Substitutions in a nanobody designed against a Fic-like domain protein

The target is Filamentation induced by cAMP protein Fic-like C-terminal domain-containing protein.

Target sequence: MIDEVTAVEGAPDVTDQVGTKQGLSKEQVDLLQTCVEEAPITRLMNVAGRSNRTKFRAAVLNPLLDSGLIEMTQPDSPRSPTQKYRLTALGKQILAKNKG

Starting nanobody, numbered sequentially rather than by an antibody scheme: QVQLVESGGGLVQAGGSLRLSCAASGRTSIIRAMGWFRQAQGKEREFVATIILALNITYYTNSVKGRFTISRDDATNTVYLQMNSLKPEDTAIYYCAAAEKVTLETITSVPGYDYWGQGTQVTVSS

The two are predicted to dock like this:
Amino acid sequence: MIDEVTAVEGAPDVTDQVGTKQGLSKEQVDLLQTCVEEAPITRLMNVAGRSNRTKFRAAVLNPLLDSGLIEMTQPDSPRSPTQKYRLTALGKQILAKNKG
Amino acid sequence: QVQLVESGGGLVQAGGSLRLSCAASGRTSIIRAMGWFRQAQGKEREFVATIILALNITYYTNSVKGRFTISRDDATNTVYLQMNSLKPEDTAIYYCAAAEKVTLETITSVPGYDYWGQGTQVTVSS
């Protein structure tokens, strides 16, 4: 039910973002925006202005993955040289709220 | 592999406050979200609040909005639920829960959580 990121008719008592502390950095927002279309790690690093792959993965990429905001296109092959990253339904919701 | 222990429940008069704590132990590095659910007598367990740990993103059910605050201590594996302006309808067993994966469809649902505490009773008298 990806298209149900807003309050859905028939779900009366669950509010998905009210009172949250979603202080996403500009870097995080730019990366989510980049993942609107699938993007390889090299493009994400370029958008973030970062050159150290290991450090970028640990400090920037993994928090976004662990939070469920982005996902690998090849989850069974995490180290694939063709790996790309895309927004999840949750990532789309969070990005929309941060841009509004 | 993960154990959750709640504390802080008790009896309080309407309008009062309580703070619940949930300490996680074991392989806590696999946990991506921690949250609170509650179950009143005769009802199904329902979502209350959750926090997505890596970025501290929070969600609340509408009936607790503005009254409850979920938080975590960044230095520990402990999550808190500060409950203010308590009402008799908040009376329930409160369960801490933890999830290994976060999706929009599962973040507020019982099946989305892999580990559960034993619960702590909160009773709000009028």

All structures and binding outcomes here come from computation, and none has been measured.

Problem 1. What does p.Asn56Trp, in CDR2, do to the starting design?

Solution. Predicted affinity falls sharply. The binder's Asn56 has no stable contact, whereas tryptophan lies against target Gln22. The nanobody shifts, bringing its Leu55 to target Leu69 and its Lys65 to target Asp16. These gains do not explain the loss, though accommodating the large ring may force a poorer overall fit.

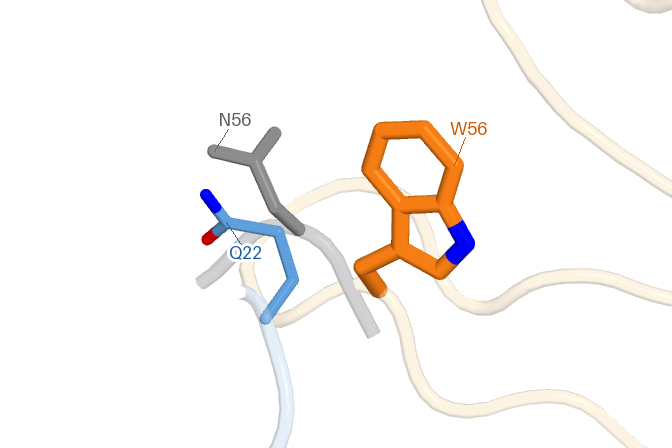
p.Asn56Trp beside target Gln22, with the old side chain gray, the new one orange and target residues blue. These views use one predicted model apiece and draw its polar contacts as dashes; a bond that most other predictions lack is treated as absent in the text.

Problem 2. How does p.Thr58Tyr, also in CDR2, compare with the starting design?

Solution. It scores below it. Threonine only grazes the target's Gly19, Thr20 and Lys21. Tyrosine packs against that stretch, with hydrogen bonds to the backbone of Gly19 and Thr20. The nanobody moves, and its Asn56 and Tyr60 form backbone hydrogen bonds with target Lys21 and Gln17, respectively. Nothing in these added contacts accounts for the decline.

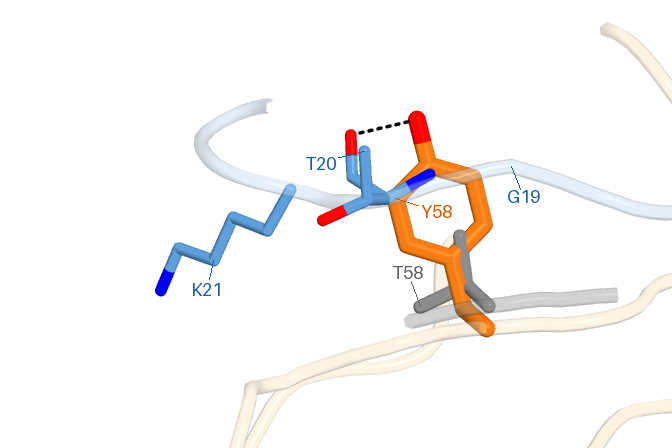
p.Thr58Tyr with target Gly19, Thr20 and Lys21.

Problem 3. What follows from p.Ala54Lys in CDR2 of the starting design?

Solution. The predicted effect is negative. Alanine rests on Pro63 in a target helix, while lysine merely brushes Pro63, Asp66 and Ser67. In the altered pose, binder Tyr59 meets target Val14 and binder Lys65 forms a salt bridge with target Asp13. A small methyl group probably fits against the proline better than a long, charged chain.

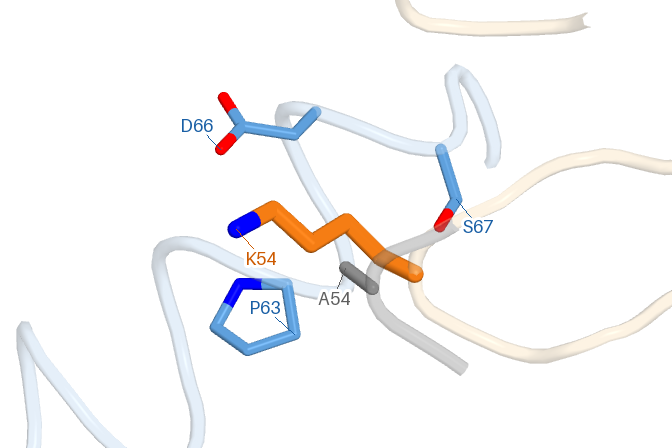
p.Ala54Lys with target Pro63, Asp66 and Ser67.

Problem 4. In CDR3, how does the starting design respond to p.Leu104Phe?

Solution. The substitution is predicted to destabilize the complex strongly. Leucine sits on the target's helical Ala89 and Leu90. Phenylalanine keeps these partners and also reaches target Val8, Ala11, Pro12 and Gln93. The wider footprint brings no benefit, perhaps because a rigid ring is too bulky for this site.

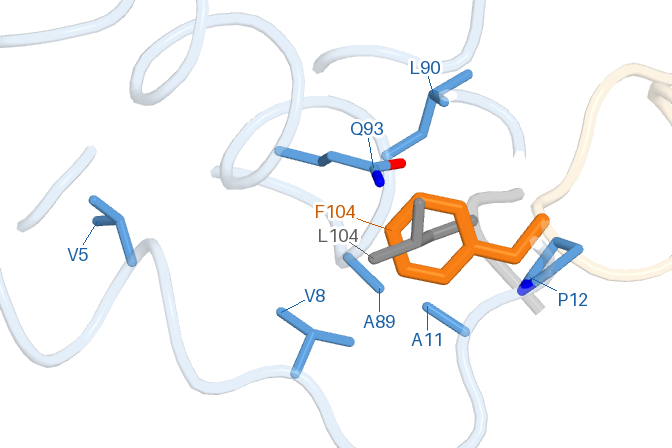
p.Leu104Phe among target Val8, Ala11, Pro12, Ala89, Leu90 and Gln93.

Problem 5. What happens when the starting design takes p.Tyr59Leu in CDR2?

Solution. Predicted affinity rises. Tyrosine packs against target Gln17 and hydrogen-bonds to target Gln93. Leucine gives up both for target Val14, and the nanobody settles into a new position where its Ile57 also reaches target Ile94. Better nonpolar packing plausibly outweighs the lost hydrogen bond. The variant becomes the best design so far, and Leu59 is carried forward.

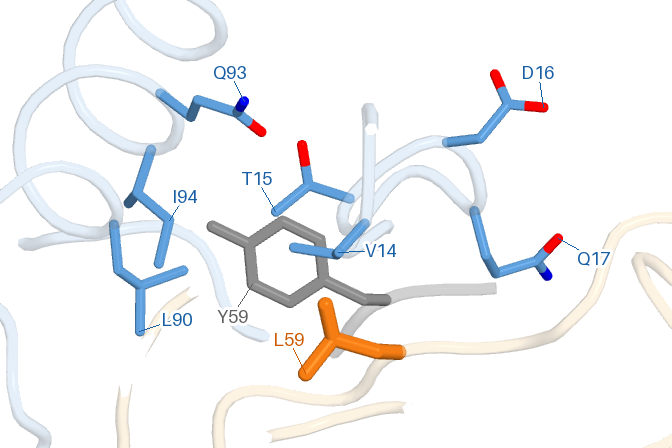
p.Tyr59Leu with target Val14, Gln17, Gln93 and Ile94.

Problem 6. With Leu59 in the binder, what does p.Leu104Phe do?

Solution. It scores far below the best design so far. In this background, the binder's Leu104 touches target Val14, Ala89, Leu90 and Gln93. Phenylalanine retains the helical partners but loses Val14. The ring fares badly in both backgrounds despite different contacts, which suggests a problem with its size or shape.

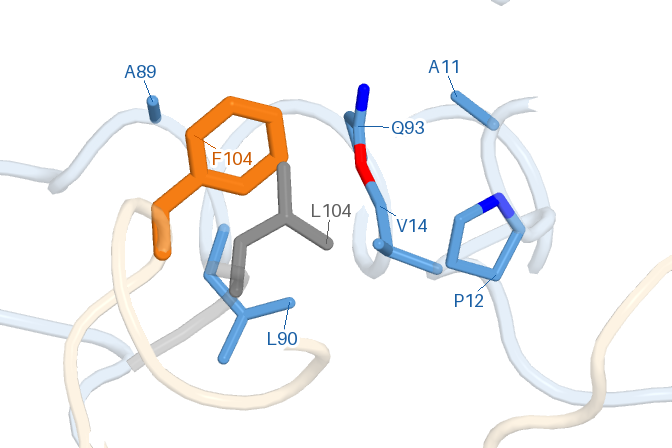
p.Leu104Phe with target Val14, Ala89, Leu90 and Gln93.

Problem 7. How does p.Val102Tyr, in CDR3, affect the Leu59 design?

Solution. The predicted effect is strongly negative. Valine nestles against target Ser67 and Gly68, where a helix gives way to a loop. With tyrosine, the nanobody cannot be placed reliably, so its new contacts are unknown. A surface this close to the target's backbone may leave little room for a ring.

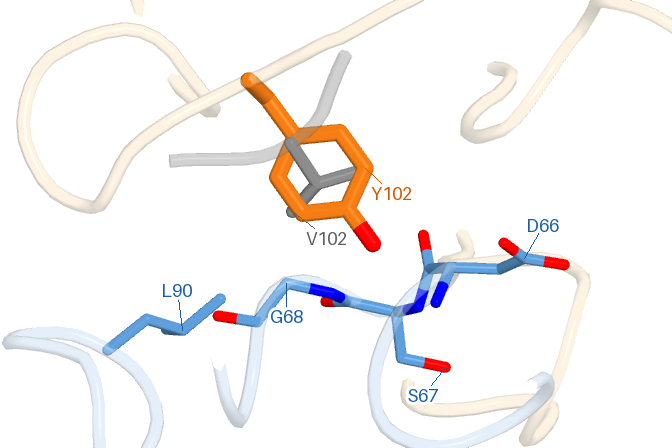
p.Val102Tyr laid onto the earlier design's pose, near target Ser67 and Gly68.

Problem 8. What comes of p.Ile57Met in CDR2 of the Leu59 design?

Solution. Predicted affinity drops steeply. Isoleucine packs against the target's hydrophobic Leu69 and Ile94, and the methionine variant yields no dependable model of the complex. Methionine is also nonpolar, but unbranched and more flexible, so the site seems to depend on shape as well as hydrophobicity.

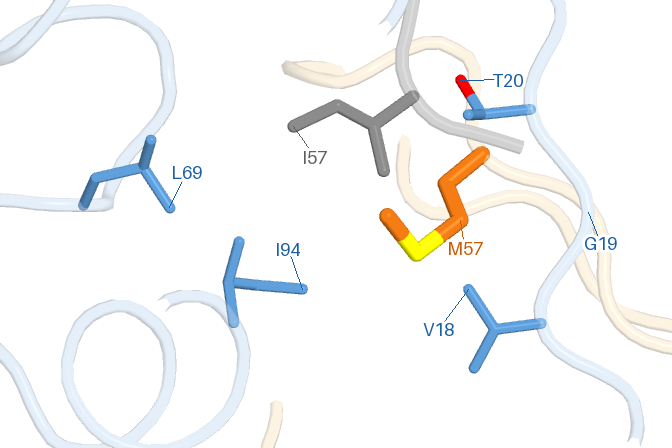
p.Ile57Met with target Leu69 and Ile94.

Problem 9. How does the Leu59 design fare with p.Leu104Tyr in CDR3?

Solution. The variant scores well below it, by a wide margin. Like leucine, tyrosine touches target Val14, Ala89 and Leu90, but it loses target Gln93, and binder Ile57 parts from target Ile94. As with phenylalanine, the ring is probably too large, and here the disturbance appears to extend to CDR2.

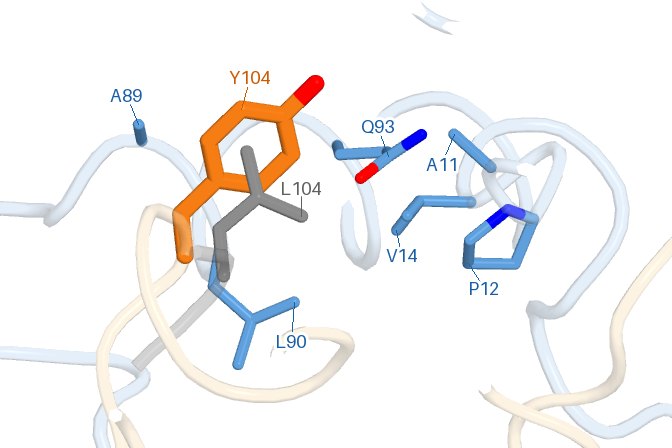
p.Leu104Tyr with target Val14, Ala89, Leu90 and Gln93.

Problem 10. What is the effect of p.Val102Lys in CDR3 of the Leu59 design?

Solution. It is predicted to destabilize the complex greatly. Valine's packing on target Ser67 and Gly68 disappears, and lysine finds no lasting partner. As the nanobody shifts, its Arg32 abandons the salt bridge and packing with target Asp66 for target Ser67 and Gly68, and its Ala54 moves from target Pro63 to Asp66. Together with the tyrosine result, this suggests that a compact side chain here helps seat its neighbors.

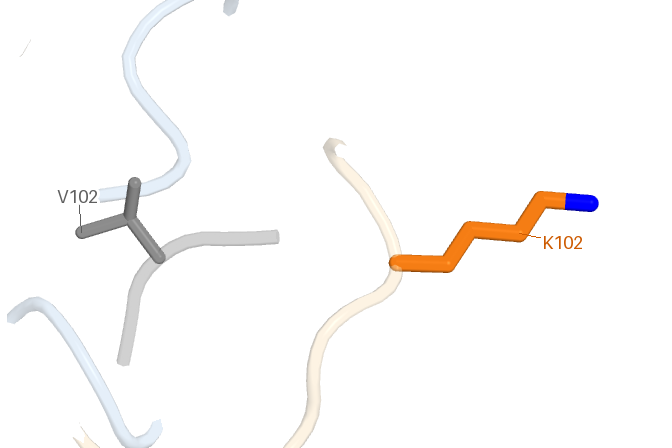
p.Val102Lys, with the old binder laid onto the new pose and no target residue near enough to be drawn.

Problem 11. What does p.Leu59Lys, in CDR2, do to the best design so far?

Solution. Predicted affinity falls a long way. Lysine keeps leucine's contact with target Val14 and adds a salt bridge to target Asp16 and a hydrogen bond to target Gln93, but it lies near the like charge of target Lys97. The pose changes, with binder Phe47 reaching target Val14 and binder Ile57 leaving target Ile94. Repulsion and the cost of stripping water from a charge may outweigh the new polar bonds.

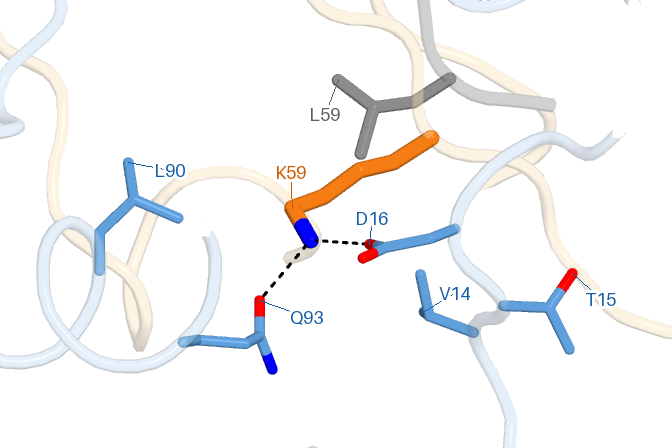
p.Leu59Lys with target Val14, Asp16 and Gln93.

Problem 12. How does p.Leu55Tyr, in CDR2, compare with the Leu59 design?

Solution. Its predicted effect is large and negative. Leucine lies on target Pro63 and Ser67. Tyrosine keeps Pro63 but trades Ser67 for target Leu24, Gln28 and Leu64, while binder Ala54 picks up Ser67. The contacts offer no clear cause, although leucine may simply match the helix surface better.

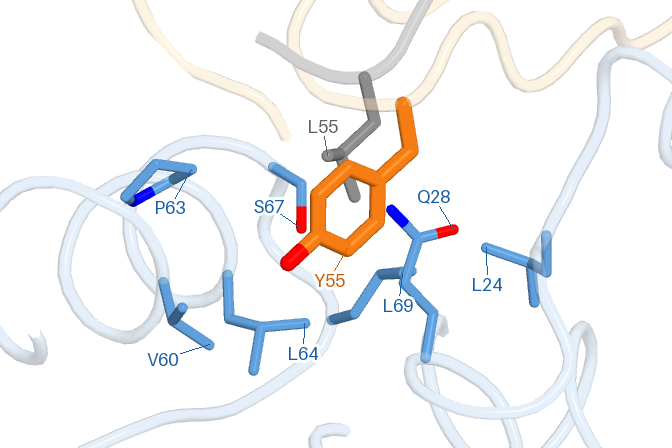
p.Leu55Tyr with target Leu24, Gln28, Pro63, Leu64 and Ser67.

Problem 13. What results from p.Leu104Arg in CDR3 of the Leu59 design?

Solution. The variant scores far below its parent. Arginine preserves leucine's packing on target Ala89, Leu90 and Gln93 and hydrogen-bonds to Gln93, but it loses target Val14. A long, charged side chain seems no better suited to this largely nonpolar patch than the rings are.

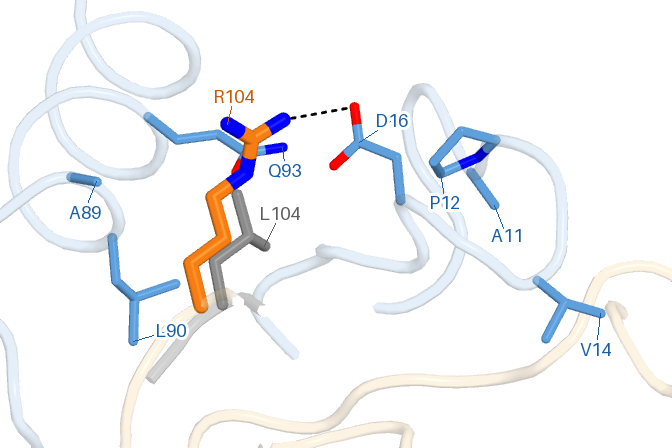
p.Leu104Arg with target Val14, Ala89, Leu90 and Gln93.

Problem 14. How does the Leu59 design respond to p.Ile57Ala in CDR2?

Solution. A large destabilization of the complex is predicted. Isoleucine spans target Leu69 and Ile94, whereas the alanine variant has no trustworthy placement on the target. A methyl group is probably too short to do the same job. Since methionine also fares badly, both reach and branching may matter.

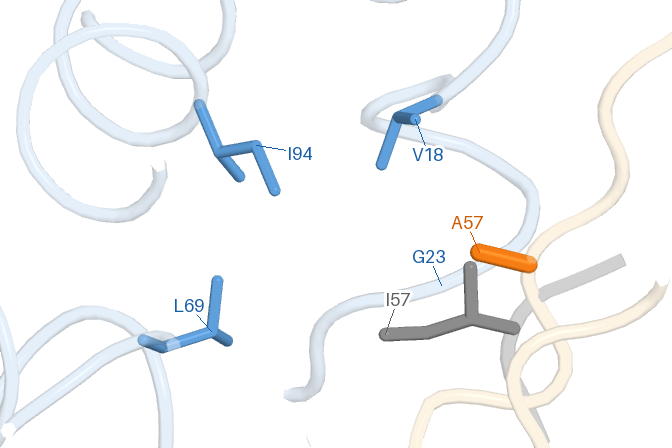
p.Ile57Ala with target Leu69 and Ile94.

Problem 15. In CDR1, what does p.Arg32Gly do to the Leu59 design?

Solution. Predicted affinity falls heavily. Arginine packs against target Asp66 and forms a salt bridge with it, and with glycine the binding position becomes uncertain. Glycine removes both side chain and charge and may also loosen the loop, so this round cannot separate those causes.

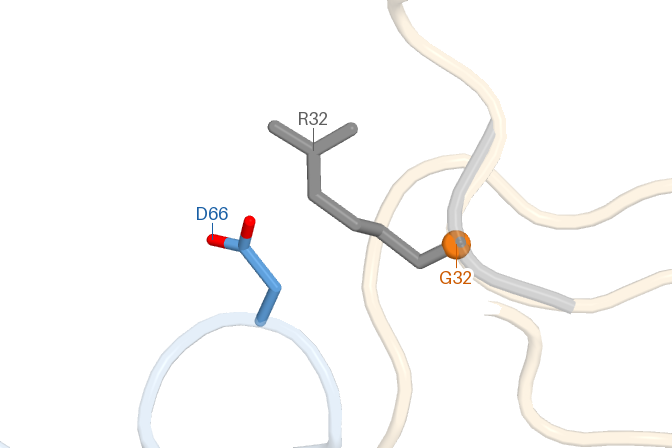
p.Arg32Gly laid onto the earlier design's pose, beside target Asp66.

Problem 16. What results from p.Leu104Val in CDR3 of the Leu59 design?

Solution. The predicted effect is positive. Valine keeps leucine's contacts with target Val14, Ala89 and Leu90 and exchanges target Gln93 for Pro12. A shorter, branched side chain plausibly fits more comfortably between the target's loop and helix, consistent with the losses for larger residues here. Val104 is carried forward with Leu59 in the best design so far.

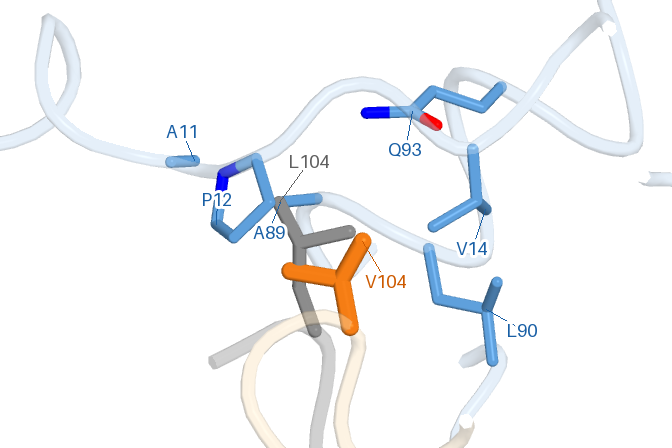
p.Leu104Val with target Pro12, Val14, Ala89, Leu90 and Gln93.

Problem 17. With Val104 in the binder, how does p.Leu59His in CDR2 fare?

Solution. It scores far below the best design so far. The binder's Leu59 now packs against target Val14, Gln17 and Val18, while histidine leaves the modelled complex unreliable. Leucine outranks tyrosine, lysine and histidine at this position, suggesting a preference for an aliphatic side chain without polar groups.

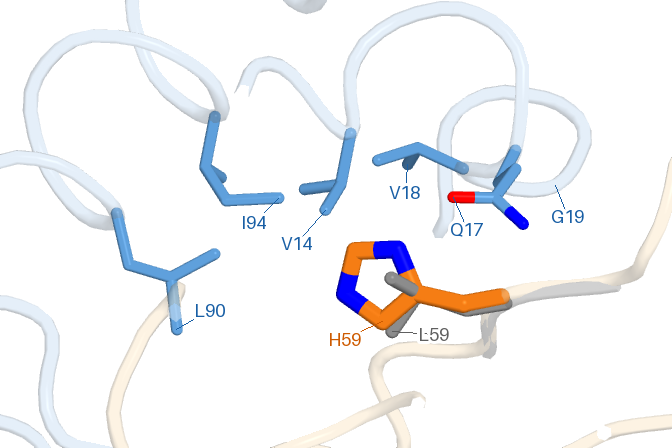
p.Leu59His laid onto the earlier design's pose, near target Val14, Gln17 and Val18.

Problem 18. What does p.Arg32Lys, in CDR1, do to the design with Leu59 and Val104?

Solution. Predicted affinity is essentially unchanged. Lysine still packs against target Asp66, though without arginine's salt bridge. Set beside the glycine result, this suggests that a long, positively charged side chain suffices even without that particular bond. Arg32 is retained.

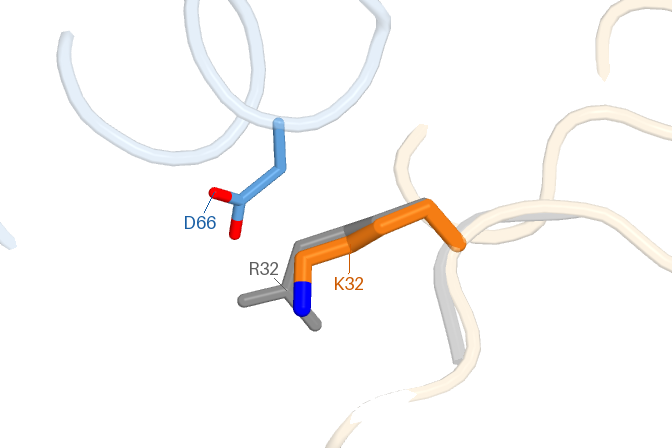
p.Arg32Lys beside target Asp66.

The best design overall combines p.Tyr59Leu and p.Leu104Val. It scores far above the starting design, and its interface is predicted with confidence.

Final sequence: QVQLVESGGGLVQAGGSLRLSCAASGRTSIIRAMGWFRQAQGKEREFVATIILALNITLYTNSVKGRFTISRDDATNTVYLQMNSLKPEDTAIYYCAAAEKVTVETITSVPGYDYWGQGTQVTVSS

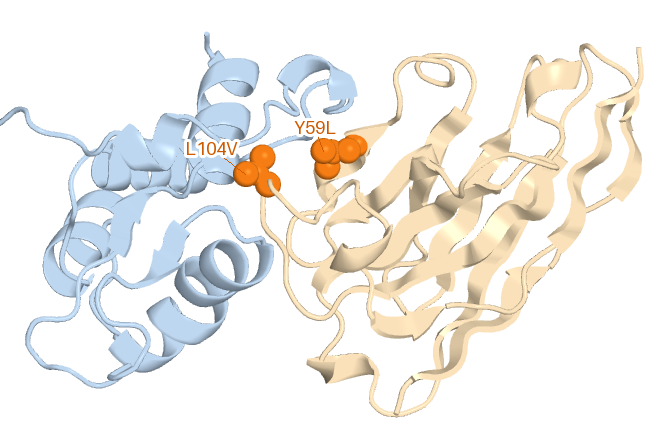
The whole final complex, with the target pale blue, the binder pale orange and the side chains changed by p.Tyr59Leu and p.Leu104Val as orange spheres.

Against this target, the predictions favor compact, branched, nonpolar side chains at the main packing sites. Binder Leu59 covers target Val14, Gln17 and Val18, and binder Ile57 spans target Leu69 and Ile94. In CDR3, Val102 fits against target Ser67 and Gly68, and Val104 against target Pro12, Val14, Ala89 and Leu90. Along the target helix bearing Pro63 and Ser67, the predictions favor keeping the binder's small Ala54 and aliphatic Leu55. Opposite target Asp66, binder position 32 does about equally well with arginine or lysine.

The final model also has backbone hydrogen bonds from binder Thr58 to target Gly19 and from binder Tyr60 to target Gln17. Binder Lys65 bonds to the backbone of target Asp16 and Val18, despite lying near target Lys97, while binder Ile52 rests on target Ser67 and binder Glu105 on target Pro12. No round isolates the value of these contacts.

The predictions argue against the aromatic residues tried at binder positions 55, 56, 58, 59, 102 and 104, and against the positive charges tried at 54, 59, 102 and 104. They also disfavor methionine or alanine at 57 and glycine at 32. Extra contacts and polar bonds often accompany a fall in predicted affinity here, so a close fit appears to be the better guide.